# A minibinder for a sulfatase-modifying factor-like protein

The target is a Pseudomonadota protein containing a sulfatase-modifying factor enzyme-like domain; the sequence shown may cover just one domain. Its site consists mostly of loops that mix charged side chains with prolines and aromatic rings.

Target sequence: MSMWPPDQAWRAPVGDFPPPWASAWGDDPYGLWADLTVNGITQRMRWIEPSGPEGFLMGAPQAERDAITDTDFRKRANERESEPTKTLIAEGFWLADTPCTQAIWQAVMGANPSDFKDKPDSAQRPVEQVNWEDVKKFFLRFASSPEWGCEDRLGLPTEAQWEYATRAGSRTAYWWGDDANNAMANWADDQRGTTPVKRYPANPWGLFDVHGNVWEWCADPWRQRLDAQEVKSDQGACVVRGGSWVTRPERARSAFRNGGGRGHRNRYLGFRFALRSSSHQGVEPQQGFL

Starting binder, 79 residues: MTELERKILELIYGRIKRRLFGKLVEKETIEEWYIVVFVKNDGKKYRVFAKVIAKVFPDKNGYADFEILSVNIVEEKEI

The predicted pose of the binder on its target:
Amino acid sequence: MSMWPPDQAWRAPVGDFPPPWASAWGDDPYGLWADLTVNGITQRMRWIEPSGPEGFLMGAPQAERDAITDTDFRKRANERESEPTKTLIAEGFWLADTPCTQAIWQAVMGANPSDFKDKPDSAQRPVEQVNWEDVKKFFLRFASSPEWGCEDRLGLPTEAQWEYATRAGSRTAYWWGDDANNAMANWADDQRGTTPVKRYPANPWGLFDVHGNVWEWCADPWRQRLDAQEVKSDQGACVVRGGSWVTRPERARSAFRNGGGRGHRNRYLGFRFALRSSSHQGVEPQQGFL
Amino acid sequence: MTELERKILELIYGRIKRRLFGKLVEKETIEEWYIVVFVKNDGKKYRVFAKVIAKVFPDKNGYADFEILSVNIVEEKEI
Repeated sequence: MSMWPPDQAWRAPVGDFPPPWASAWGDDPYGLWADLTVNGITQRMRWIEPSGPEGFLMGAPQAERDAITDTDFRKRANERESEPTKTLIAEGFWLADTPCTQAIWQAVMGANPSDFKDKPDSAQRPVEQVNWEDVKKFFLRFASSPEWGCEDRLGLPTEAQWEYATRAGSRTAYWWGDDANNAMANWADDQRGTTPVKRYPANPWGLFDVHGNVWEWCADPWRQRLDAQEVKSDQGACVVRGGSWVTRPERARSAFRNGGGRGHRNRYLGFRFALRSSSHQGVEPQQGFL
Repeated sequence: MTELERKILELIYGRIKRRLFGKLVEKETIEEWYIVVFVKNDGKKYRVFAKVIAKVFPDKNGYADFEILSVNIVEEKEI
């Protein structure tokens, strides 16, 4: 009779590894990974462990916001962000290690809306020119394609999930520290457009392009302040995070929040998708965060 | 140490590093449990359940650094 250790096994996808949708899987210093393959095009997914009871600190300290020299950006940061607040990520989830690429989008949707698609490396660039409703259709198309074998549902990360994964434990403006560094992210119009994913270093959890390249849609409806009461899902705007290739570094900080109209499309706006560990078919998610 | 044991240790080290990255710590000893996955010479994948004891201490900026004191493999299962 074996004696099981204290219950810390929750750090793994319990009873679901390798996940049934995975075409390949493994483990490396970033952690557990599994590949989702759609029509021969592969997206690596990273297992993001739940936060545990201590949570993570979401938001930015006043000192970080005070360091923003542009008066308008500092005002916007103060209006939208909160002091670091303990936030629980109750369940683990799979997160795409990059923004959704043009190749993956085209494999699912049959078309490529992107502006930056006339380059030899376009297939590996983030998809952009997608609004929140387009992304919802992407998830519905995926859900209706049983040949892809996904029992878990694709979705957008929540804002909290996005910031948790981006920070990868950091409390600084960027996952690597407080100083803007053009070697670490595609931002500030340095590259005059998107770049292929993974051109810049991953964060400690193996997630690429979390700062810059494209703004990333999150599931949450937009709230002016992070600590505001939850608003109706039909407010017309949803959260975007991370900044883009054109974004100044102050607005690409882990804590910075922006909103976009659900119908808004732009050449700096894309997403990365997440996979829930399991869900019931036809059951609506509970109101609130995961 | 065998090549297999070295690979398991490398994966455990990476997991602790990832978990502790960015944390402000005081000196302490931690006991944590991990599941890691590796491929043996037979080409098959195995899931290892391991108990780890590590010494955690702050670096010059107060952020976590660590030393693995022991790894005890509790269960190994083909997946």

Nothing was measured in a lab: the structures and the effect of every change are computed predictions. Each mutant is built on the running best and compared with it.

## Contacts with the target's N-terminal region

What does F49K do in the binder's second strand?

Result: It is predicted to be tolerated, and the starting design remains the running best. Phe49 lies against target Trp4 and Pro5. Lysine keeps the Trp4 contact, perhaps because its long hydrocarbon stem partly substitutes for the ring. Elsewhere, binder Ile79 loses touch with target Phe17.

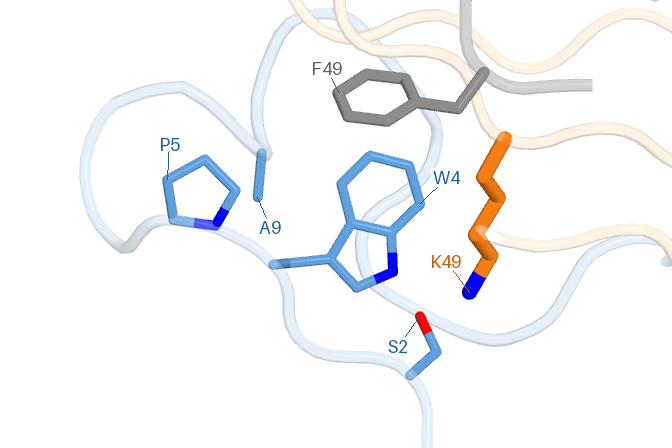
F49K beside target Trp4, Pro5 and Ala9, with the old side chain gray, the new one orange and target residues blue. The close-ups each come from a single predicted structure, whose polar contacts are dashed; some don't hold up in repeat predictions, and the text doesn't count them.

How does I79L fare at the binder's C-terminus?

Result: The mutant ranks about the same and is not kept. Ile79 rests on target Phe17 and Pro18, and the similarly hydrophobic leucine also reaches target Trp25. The extra contact brings no evident benefit.

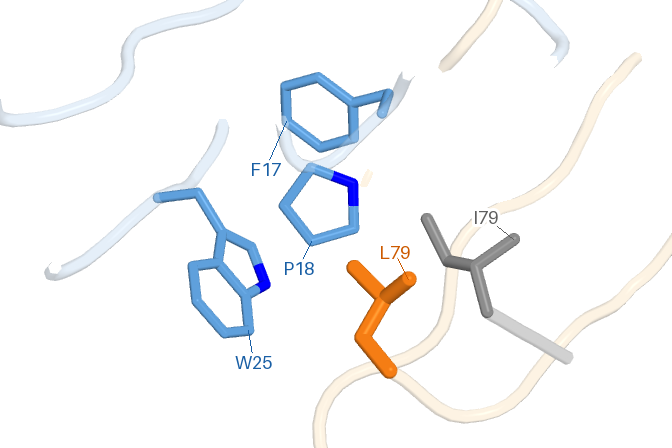
I79L with target Phe17, Pro18 and Trp25.

What follows from G22I/I79M, which alters a binder loop and the same terminus?

Result: There is a predicted loss. Previously, Gly22 grazes target Gly169 and Arg171, while Ile79 meets target Phe17 and Pro18. The mutant cannot be placed reliably, so its contacts offer no explanation. A branched isoleucine might strain the loop, but either change could be responsible.

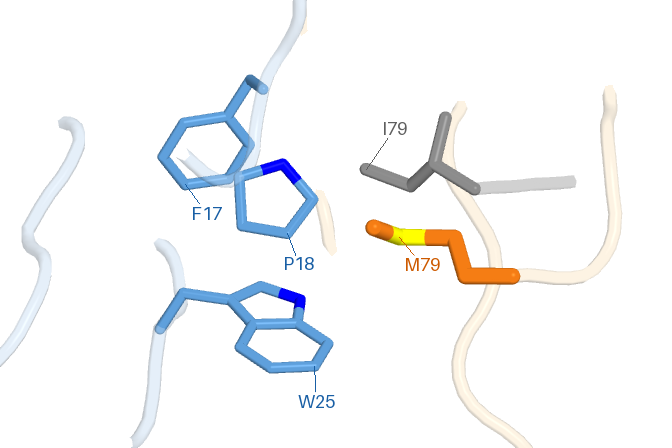
I79M with target Phe17, Pro18 and Trp25.

## The helix and its neighboring strands

What happens with G14F in the binder's helix?

Result: Predicted affinity is much higher, and this becomes the running best. Gly14 only brushes target Pro29, whereas phenylalanine packs against it. Aromatic rings pair well with proline, so burying this nonpolar surface probably helps. Replacing a flexible glycine may also steady the helix.

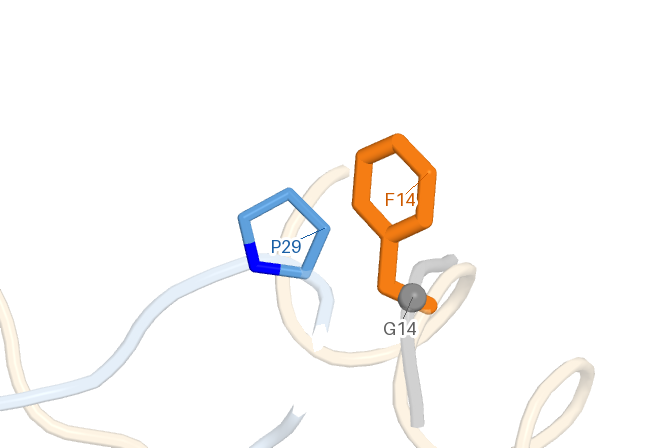
G14F with target Pro29.

With Phe14 in place, what is the effect of F49N?

Result: The predicted effect is negative. Phe49 now lies on target Trp4 and Ala9, but asparagine finds no lasting partner. The binder shifts, and its Arg18 loses a salt bridge to target Glu49. Short, polar asparagine may lack the nonpolar reach of lysine, although lysine was tried in an earlier design.

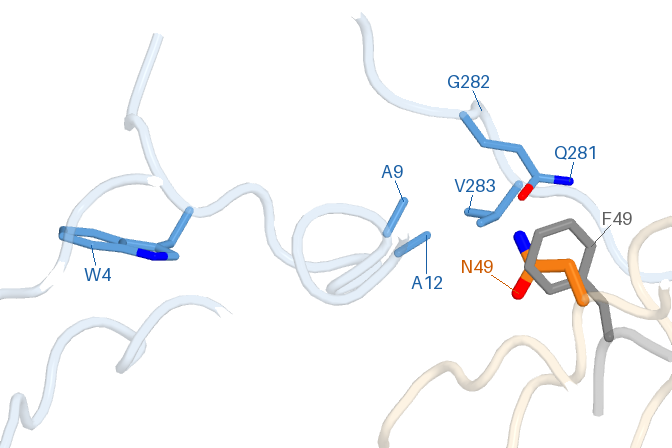
F49N with target Trp4, Ala9 and Ala12.

How does L11N/F21Y, in the helix and the loop after it, compare?

Result: It ranks far worse. Leu11 leans on target Asp27; asparagine instead hydrogen-bonds to it and touches target Asp28. Phe21 spans target Ala168, Gly169, Ser170 and Pro204, of which tyrosine keeps only Gly169 and Ser170. Salt bridges from binder Arg18 to target Glu49 and binder Glu32 to target Arg11 also disappear. New hydrogen bonds apparently fail to repay the lost contacts, though the two changes cannot be judged separately.

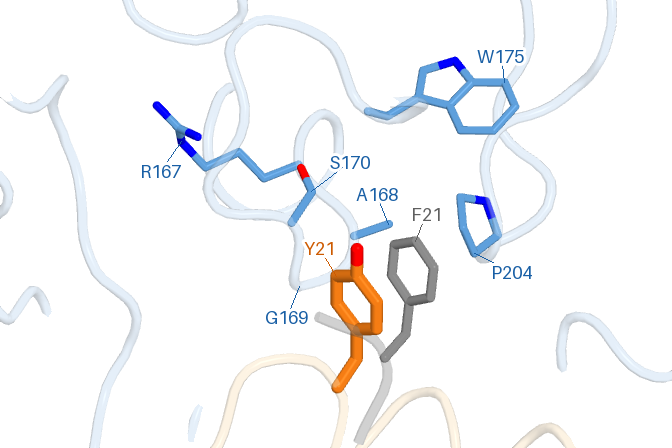
F21Y with target Ala168, Gly169, Ser170 and Pro204.

What comes of R15F/E75D, in the helix and third strand?

Result: The pair is predicted to be severely damaging. In the running best, Arg15 forms a salt bridge with target Asp27, and Glu75 only skims target Ser2 and Trp4. No dependable arrangement emerges for the mutant. Removing a positive charge beside an acidic loop is a plausible cause, but E75D may contribute.

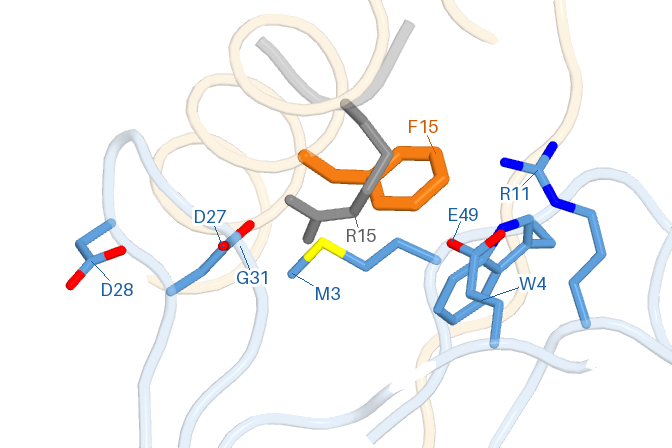
R15F with target Asp27, Asp28, Gly31 and Glu49.

What about R15K/V74L, in the same helix and strand?

Result: This is a predicted gain, and both changes enter the running best. Lysine keeps the positive charge but pairs with target Glu49 instead of Asp27. Position 74 makes no steady target contact before or after.

The binder also shifts. Its Arg18 gives up a salt bridge to target Glu49 and a backbone hydrogen bond to target Trp205, while gaining hydrogen bonds to the target backbone at Asp28 and Pro29 and contact with Gly31. Binder Glu32 loses its bridge to target Arg11. The closer engagement of the target loop may explain the gain, but neither change is tested alone.

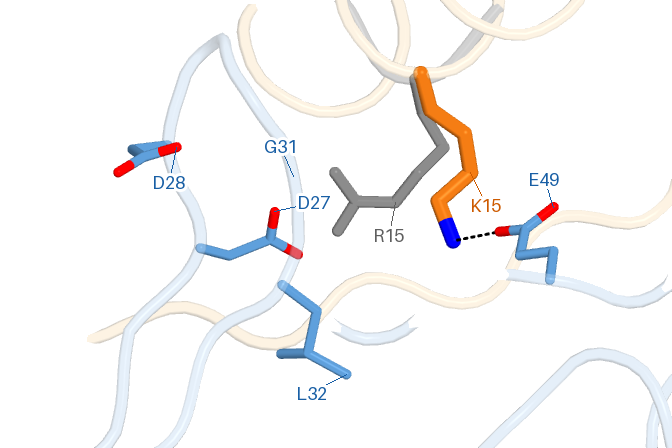
R15K with target Asp27, Asp28, Gly31 and Glu49.

## The binder's loop and first strand

Where does G22H/L74I rank?

Result: It ranks level with the running best and is not kept. Gly22 lightly touches target Gly169, Ser170 and Arg171, whereas histidine settles against target Ser170 and Thr172. Position 74 still has no steady partner. Glycine therefore seems dispensable at position 22, and bulk alone is unlikely to explain the G22I/I79M loss.

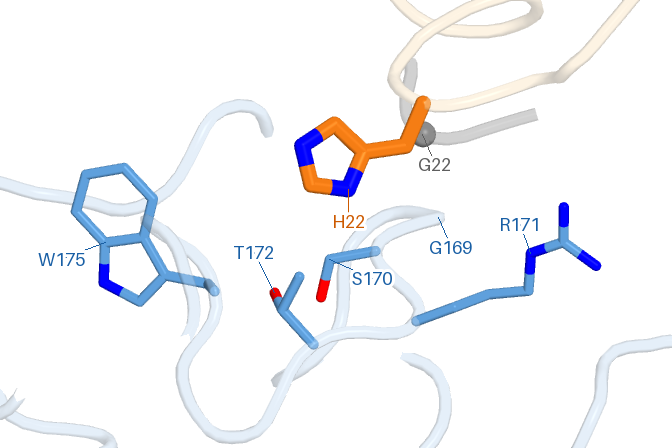
G22H with target Gly169, Ser170, Arg171 and Thr172.

What does V36L do in the first strand?

Result: The predicted effect is neutral, so valine stays. Val36 has no steady target contact here, and the longer leucine only just reaches target Ala12. Binder Arg19 loses its salt bridge to target Glu49, and binder Phe49 leaves target Trp4, without apparent net cost.

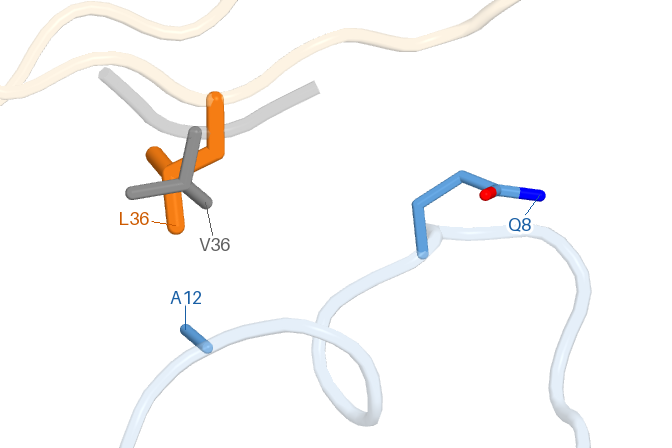
V36L with target Gln8 and Ala12.

How does Y34Q fare on the same strand?

Result: Predicted affinity is about unchanged, and tyrosine stays. Tyr34 rests against target Gln8, while glutamine merely grazes target Pro6, Asp7 and Gln8. Binder Arg19 gains a hydrogen bond to that Gln8, so the ring's contact may be either minor or compensated.

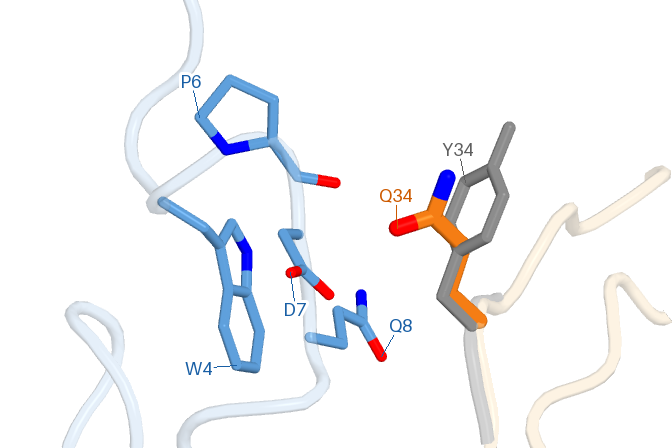
Y34Q with target Pro6, Asp7 and Gln8.

## Charged positions on the helix and sheet

What is the outcome of F14N/R18E in the helix?

Result: There is a large predicted loss. In the running best, Phe14 covers target Pro29. Binder Arg18 hydrogen-bonds to the target backbone at Asp28, Pro29 and Tyr30, and lies against target Tyr30, Gly31 and Trp205. The mutant's placement is uncertain. Asparagine offers little nonpolar surface, and glutamate cannot donate arginine's hydrogen bonds and brings negative charge toward an acidic loop. Either change, or both, could account for the loss.

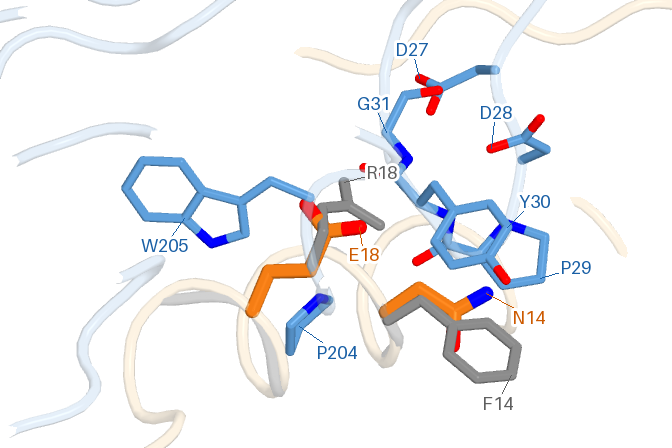
F14N/R18E laid onto the earlier design's pose, with target Asp28, Pro29, Tyr30, Gly31 and Trp205.

What follows from K45A in the second strand?

Result: The change is predicted to be advantageous and joins the running best. Lysine and alanine both touch target Trp25, so the contacts do not explain the difference. Alanine may sit beside the ring without the cost of confining a long, charged side chain.

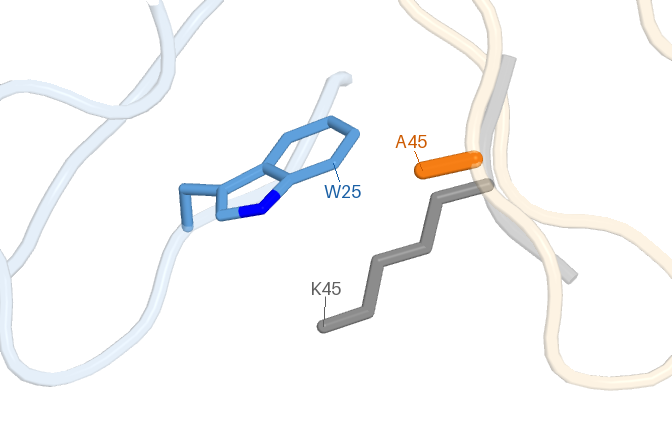
K45A with target Trp25.

What does R19A do in the helix?

Result: Predicted affinity is lower, so arginine stays. Arg19 lies against target Arg11, despite their like charges, and forms a salt bridge with target Glu49. Alanine holds neither contact. Binder Lys23 also loses its bridge to target Glu54, and binder Phe21 leaves target Ser170. Since V36L loses the Glu49 bridge without a penalty, this wider loosening may be what matters.

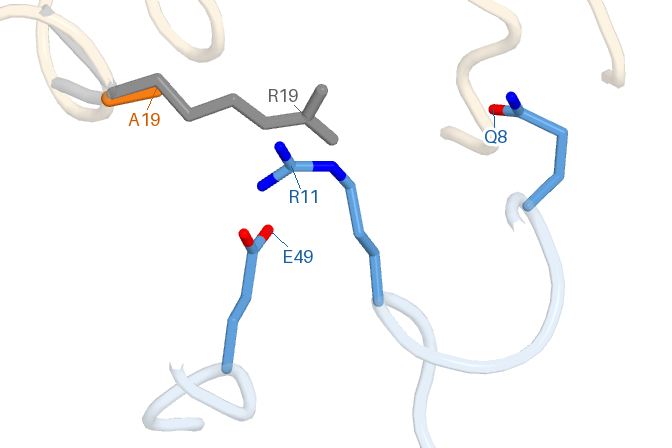
R19A with target Gln8, Arg11 and Glu49.

How does E31Q, in the first strand, compare?

Result: It is predicted to be tolerated but is not carried forward. Neither glutamate nor glutamine makes steady contact with the target, which probably explains why removing the charge matters little.

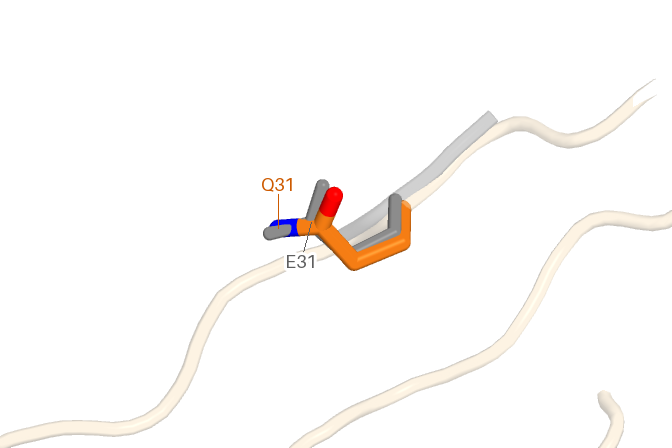
E31Q, with no target residue close enough to be drawn.

## What the target wants from a binder

The best design carries G14F/R15K/K45A/V74L. It ranks far better than the start, and its interface is predicted with confidence.

Final sequence: MTELERKILELIYFKIKRRLFGKLVEKETIEEWYIVVFVKNDGKAYRVFAKVIAKVFPDKNGYADFEILSVNILEEKEI

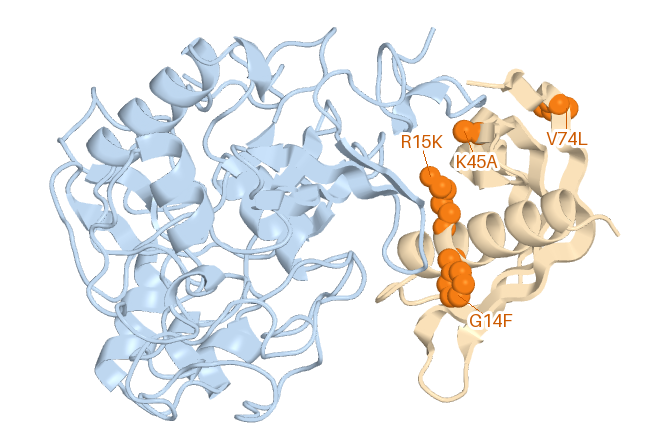
The whole final complex, with the target pale blue, the binder pale orange and side chains that differ from the start as orange spheres.

The predictions favor a helix that combines nonpolar packing with positive charge. The clearest preference is for an aromatic ring at binder position 14, against target Pro29. Nearby, binder Arg18 hydrogen-bonds to the backbone of that target loop, while binder Lys15 and Arg19 pair with target Glu49. Binder Leu11 rests on target Asp27, and binder Phe21 on target Gly169, Ser170 and Pro204. Support for positions 11, 15, 18 and 21 comes only from paired changes.

On the sheet, the predictions favor alanine over lysine at binder position 45, beside target Trp25. Binder Phe38, never varied, covers target Phe17, Trp25 and Leu32. Binder positions 31, 34, 36 and 79 each accept the single change tried.

The predictions argue against trimming binder Arg19 to alanine or placing a short polar residue at position 49. With less certainty about the individual causes, they also disfavor making binder positions 11, 14 and 21 more polar, or removing positive charge from positions 15 and 18.